# Editing a minibinder against a clostridial SCP2 domain

The starting design was a 71-residue minibinder that laid two helices across an SCP2 domain-containing protein from Clostridia. All structures and binding effects described here were predicted by computer, not measured.

Target sequence: MYDKISEWIDNVLKNNIPDSIVAFCFNLYDDGNGTWSMELVGTKQFDLEDEDWACCEVTDFGTRQNPFAWAKSAEWDVILAEISDGLEKYLKVGNNAEILKKSSGVGVGFVDGNIKILYSK

Starting design: MDQLLKDGIVLGNKLIEDYEATGFKNMFVVPMKRLLSFMNKVAKEVGMEQEVKDAIELYESTVEEVEELMQ

Predicted complex (target, then binder):
Amino acid sequence: MYDKISEWIDNVLKNNIPDSIVAFCFNLYDDGNGTWSMELVGTKQFDLEDEDWACCEVTDFGTRQNPFAWAKSAEWDVILAEISDGLEKYLKVGNNAEILKKSSGVGVGFVDGNIKILYSK
Amino acid sequence: MDQLLKDGIVLGNKLIEDYEATGFKNMFVVPMKRLLSFMNKVAKEVGMEQEVKDAIELYESTVEEVEELMQ
Repeated sequence: MYDKISEWIDNVLKNNIPDSIVAFCFNLYDDGNGTWSMELVGTKQFDLEDEDWACCEVTDFGTRQNPFAWAKSAEWDVILAEISDGLEKYLKVGNNAEILKKSSGVGVGFVDGNIKILYSK
Repeated sequence: MDQLLKDGIVLGNKLIEDYEATGFKNMFVVPMKRLLSFMNKVAKEVGMEQEVKDAIELYESTVEEVEELMQ
């Protein structure tokens, strides 16, 4: 799982990274029947006290047309914990973690749920 | 027009564009509903111009159409 996530992130981050990106967010989706999707977006704002920053996506960066998808029969909280652990590992040892860490923050979460902050400057 | 509402319209149109390219229904419906909630919150504070009203109506009707396909 981690190697595939790491490869996907590396492919995403080799593209042009707009200067307008203040923060990054890994958005999770429950696609039903034990299937899941993840996208990476850049945002124009970051705020540890107000999750509205995740609503302010830049539109010239993103992976919505090439998301990371996988299958696992588990509850959403198990899925979130596993993805979070993988992303934390990427932030420590990932090939392009420095690109993410130049931002003000990196979040992860289901779009209809709360955002977990993985990194903040 | 308030910058947050301008940005909201740009994002809403991008969400439609991405859905047209991919057919990914959940990755359209969920973020669009979040965007609609945010745009309505901002519009209560700064007022709702006709362009914003038209965009919200379009986005709401598009979400309803896609949700019917998910049933």

Along binder helix 1, D7 paired with target K44, L11 rested on target E57 and T59, and L15 and D18 met target R64. Along helix 2, M27, V30 and P31 gathered around target Y29, R34 formed a salt bridge with target E57, and F38 and K41 reached target D52. Each mutant was built on and compared with the best design so far, the parent sequence.

## L11M + A21L

L11M + A21L was predicted to be strongly deleterious. Methionine kept leucine's contact with target E57 but lost T59, while position 21 still only grazed target Q65. These small changes did not readily explain the drop.

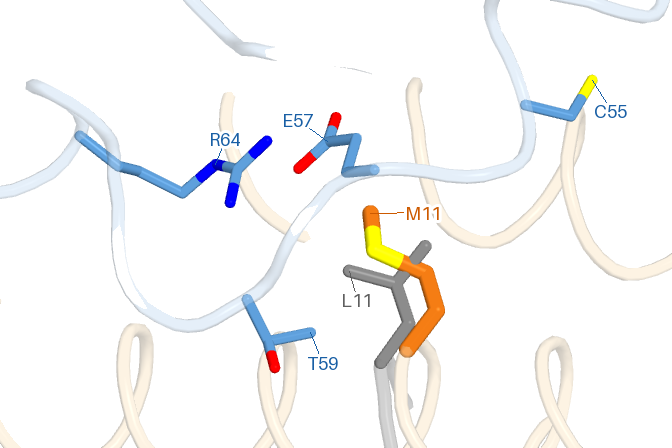
Binder L11M with target E57 and T59, the old side chain in gray, the new in orange and target residues in blue. These views use one predicted model apiece and draw its polar contacts as dashes; only those that persist from model to model count as bonds in the text.

## L11Y + K14S + P31F

With L11Y + K14S + P31F, computed binding fell sharply. The original residues had touched target E57, T59 and Y29, but the mutant could not be placed reliably. Two new rings may have crowded the interface.

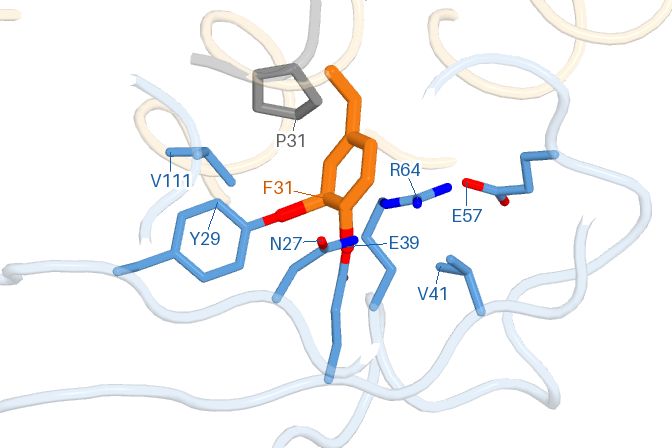
Binder P31F with target Y29, R64 and V111.

## D18H

D18H was expected to reduce affinity greatly. Aspartate had made a salt bridge to target R64 and a hydrogen bond to Q65; histidine hardly reached either. A small, acidic hydrogen-bond acceptor apparently suited this polar pair better than a mostly neutral ring.

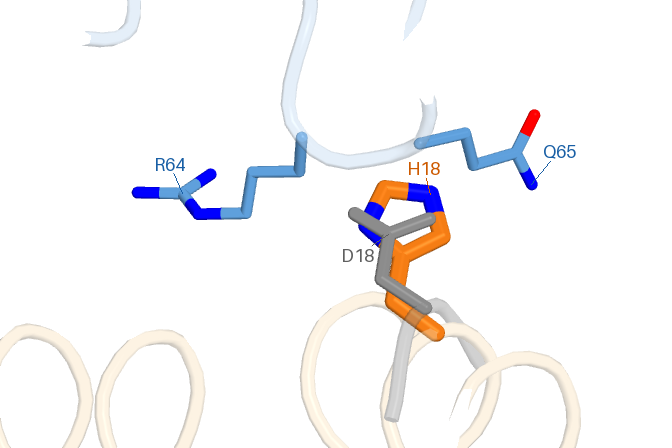
Binder D18H with target R64 and Q65.

## A21K + R34Y

A21K + R34Y underperformed in silico. Lysine gained contact with target Q65, but tyrosine gave up arginine's bonds to target E57 and the A54 backbone, bonding to the V111 backbone instead. Losing a positive charge beside an acidic surface was a plausible cause.

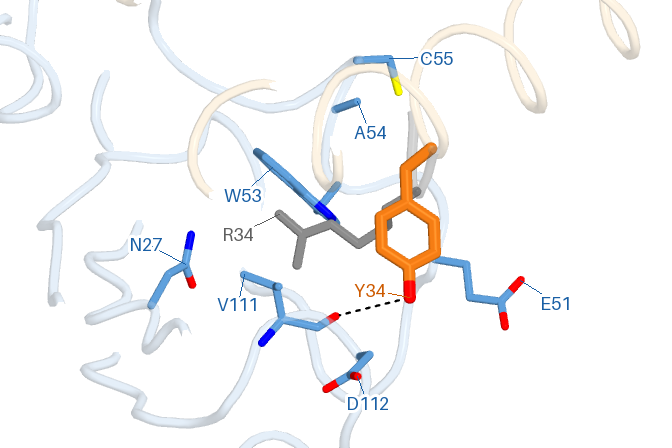
Binder R34Y with target A54, C55 and V111.

## L4H + P31S

L4H + P31S was predicted to be beneficial and became the parent sequence. Position 4 stayed at the fringe, near target Q45 and C56. Where proline had leaned on target Y29, serine hydrogen-bonded to it. Removing proline may also have relaxed helix 2, though neither edit was tested alone.

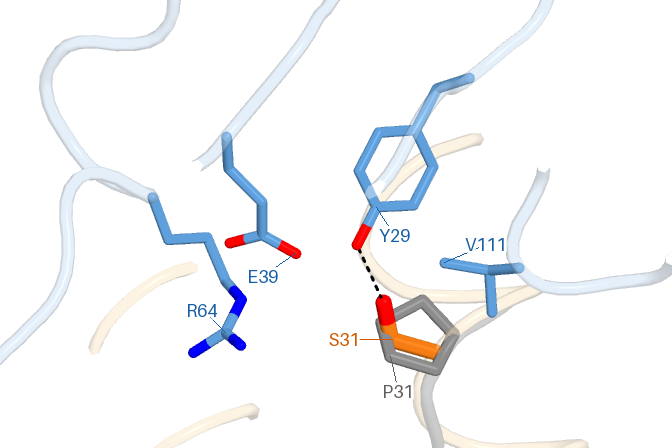
Binder P31S with target Y29 and R64.

## H4K + V10E + K44E

Computed binding went up with H4K + V10E + K44E, and all three were carried forward. Valine had simply touched target T59; glutamate added a hydrogen bond there and a salt bridge to target K44. Binder positions 4 and 44 made little or no contact, leaving E10 a likely but unproven contributor. The gain came even as binder S31 lost its bond to target Y29.

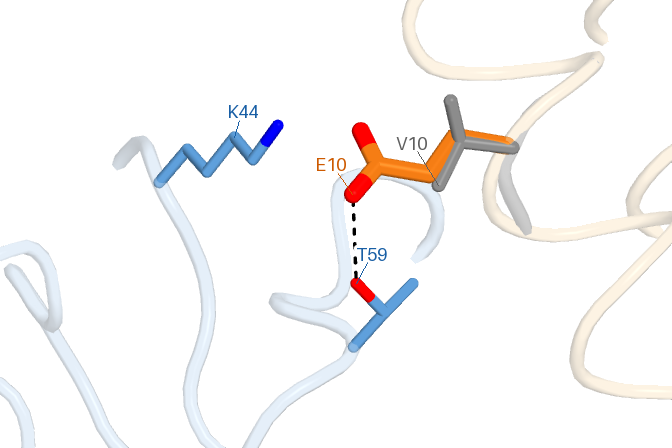
Binder V10E with target K44 and T59.

## L11Y + N26Q + K41R

L11Y + N26Q + K41R underperformed badly in silico. Tyrosine gained a hydrogen bond to target E57, and arginine preserved the salt bridge to target D52. Glutamine, however, lost asparagine's bonds to target D30 and D31. Its extra length, or the tyrosine's bulk, may have been responsible.

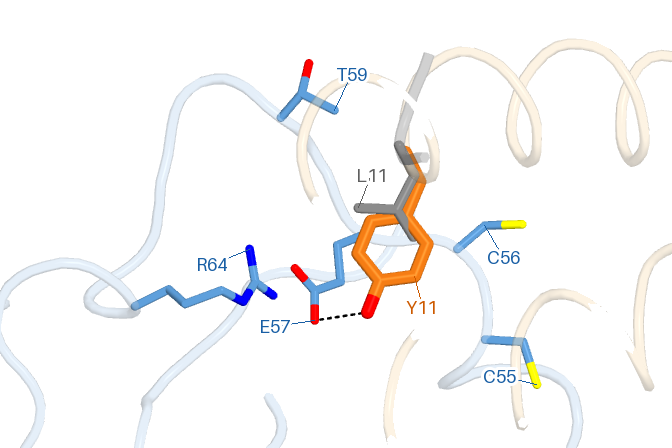
Binder L11Y with target C55, E57 and T59.

## E10S + L11R

E10S + L11R was expected to reduce affinity. The short serine lost glutamate's bonds to target K44 and T59. Arginine lay against target E57 without forming a salt bridge, so its charge seemingly offered little in return.

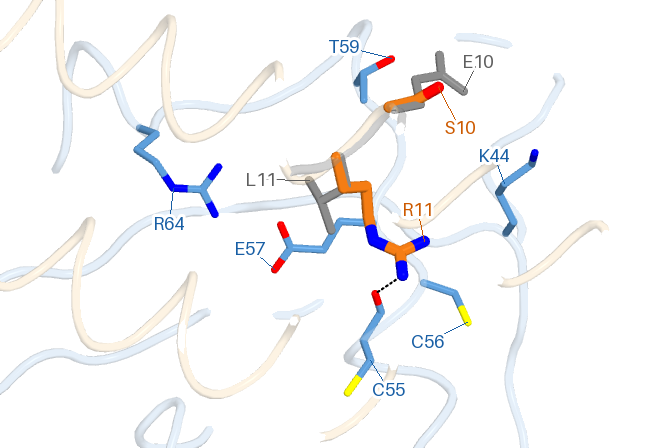
Binder L11R and E10S with target K44, E57 and T59.

## K14Q + M27L + R34L

For K14Q + M27L + R34L, computed binding dropped steeply. The binder adopted a different pose, with Q14 lacking a steady partner, L27 beside target E82 and D85, and L34 skimming target D77 and V78. Replacing the residues that held target Y29, R64 and E57 probably undermined the original placement.

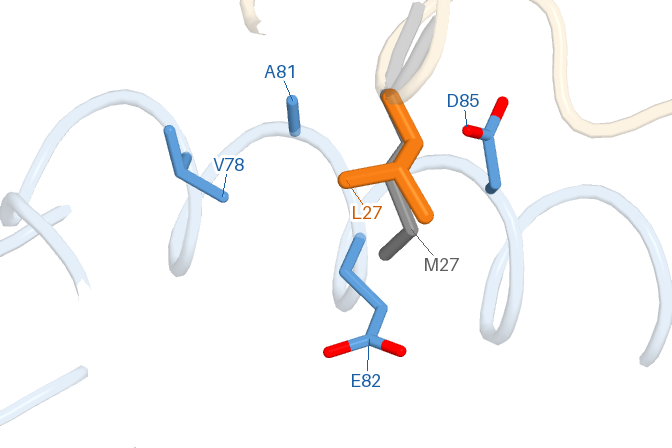
Binder M27L with target E82 and D85, the old binder overlaid on the new pose.

## M27F + S31K

M27F + S31K was predicted to be highly deleterious. Phenylalanine kept methionine's neighbors and added target S37 and E39. Lysine paired with target E39 and E57 but sat near the positive R64, while binder R34 lost its hold on target E57 and A54. New contacts may thus have displaced more valuable ones.

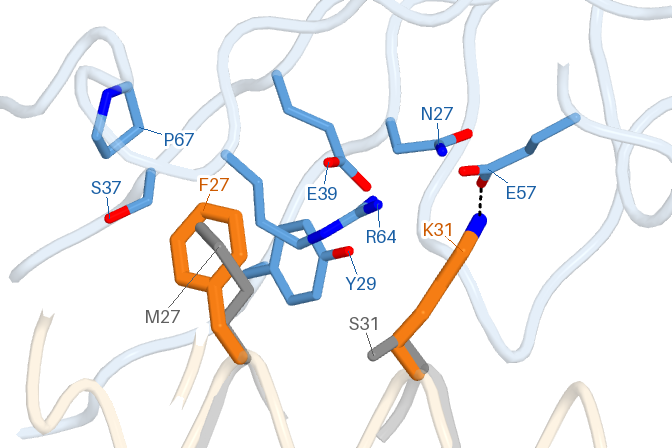
Binder M27F and S31K with target Y29, E39, E57 and R64.

## L11Q + D18Y

L11Q + D18Y was expected to reduce affinity substantially. Glutamine bonded to the backbone of target C55 and E57 but left T59. Tyrosine stayed against target R64 and Q65 without aspartate's salt bridge or hydrogen bond. Proximity alone apparently could not replace the original chemistry.

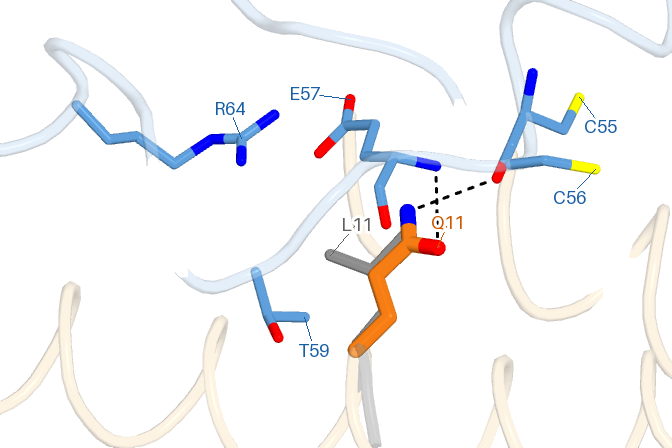
Binder L11Q with target C55, E57 and T59.

## L15Y

L15Y outperformed the parent sequence in silico and replaced it. Leucine had touched only target R64; tyrosine also reached E57 and hydrogen-bonded to it. Binder M27 and S31 gained hydrogen bonds to target R64, although binder E10 and D18 lost their salt bridges. A flat ring lying against arginine could explain the benefit.

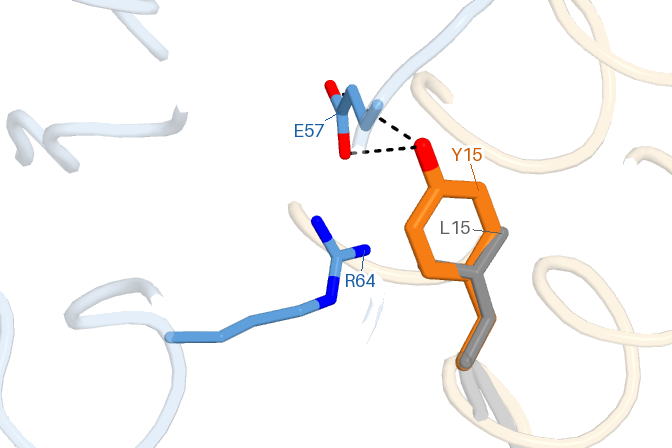
Binder L15Y with target E57 and R64.

## K14Y + Y15L

Computed binding went down with K14Y + Y15L. Position 14 still touched target T59, but restored L15 no longer reached target E57, and the bonds from binder M27 and S31 to target R64 disappeared. This looked like the previous gain being undone.

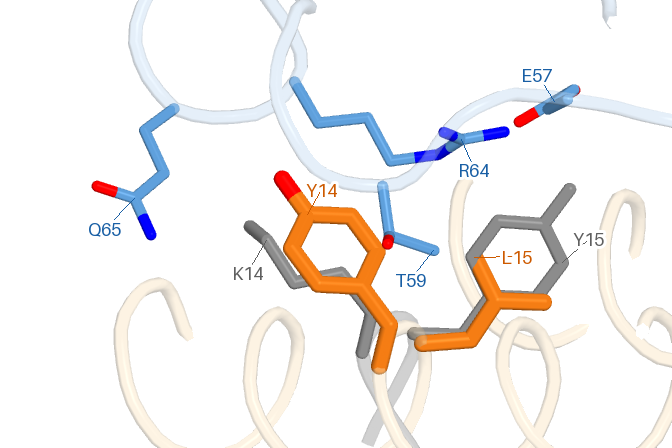
Binder Y15L and K14Y with target E57, T59 and R64.

## M27R + R34K + F38S

M27R + R34K + F38S was predicted to be severely deleterious. Arginine brought positive charge close to target R64, lysine failed to keep the salt bridge to target E57, and serine gave up most of phenylalanine's coverage of target D52, C55 and C56. Any of these could have contributed.

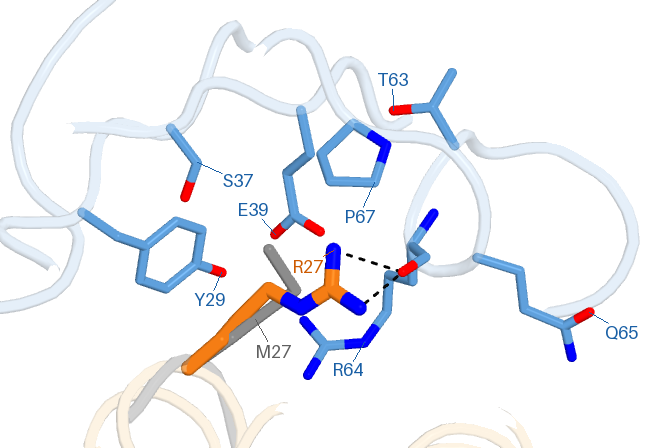
Binder M27R with target Y29, R64 and P67.

## L11I + V30I

L11I + V30I was predicted to be neutral, so the parent sequence stayed. I11 touched target C56 and E57, and I30 retained valine's contacts with target Y29, V111 and D112. Since I11 also left target T59, a branched hydrophobic shape seemed more important than that particular contact.

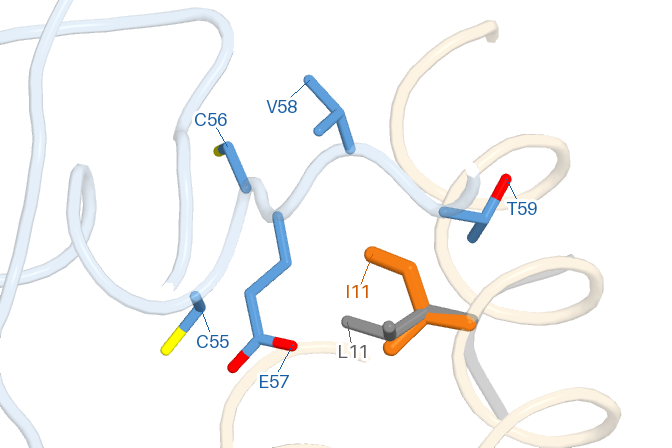
Binder L11I with target C56, E57 and T59.

## K4H + K14Y

K4H + K14Y left computed binding about level and was not kept. Histidine hydrogen-bonded to target Q65, and tyrosine reached target R64 as well as T59. Binder D18 meanwhile lost its bond to target Q65, so gains and losses may have canceled.

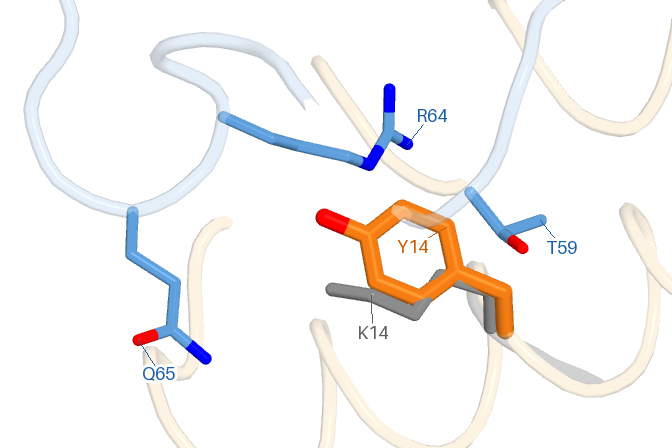
Binder K14Y with target T59, R64 and Q65.

## Y15F

Y15F was expected to leave affinity essentially unchanged, and tyrosine was retained. Phenylalanine lost the hydrogen bond and contact with target E57 but stayed against R64. This suggested that the ring, more than its hydroxyl, supplied the advantage over leucine.

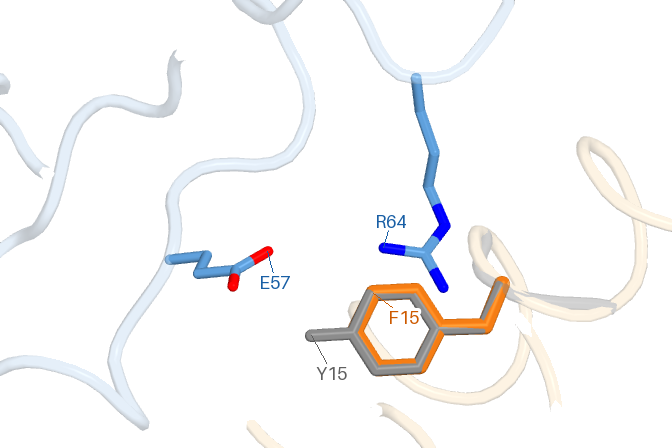
Binder Y15F with target E57 and R64.

## L4K + V10E + L15Y + P31S + K44E

The best design was the L15Y mutant, which carried these five net edits and far outperformed the starting design in silico.

Final design: MDQKLKDGIELGNKYIEDYEATGFKNMFVVSMKRLLSFMNKVAEEVGMEQEVKDAIELYESTVEEVEELMQ

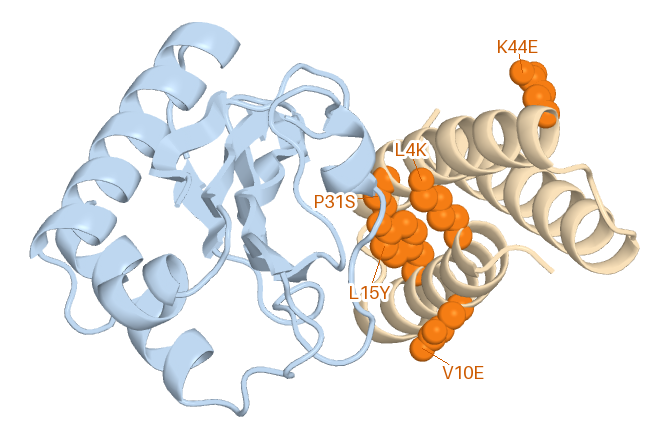
The final complex, with the target in pale blue, the binder in pale orange and side chains changed from the start as orange spheres.

So what did this target want? On binder helix 1, the predictions favored an aromatic ring at 15 against target R64 and aspartate at 18 beside target R64 and Q65, both supported by single edits. Combined edits pointed to glutamate at 10 near target T59 and leucine or isoleucine at 11.

On helix 2, again from combined edits, they favored asparagine at 26 for the target D30 backbone, methionine at 27 and valine or isoleucine at 30 over target Y29, a small serine at 31, arginine at 34 for target E57 and A54, and phenylalanine at 38 over target C55.

The predictions disfavored mutants that replaced binder D18 or R34, put polar or aromatic residues at 11, or brought positive charge to 27 or 31, close to target R64.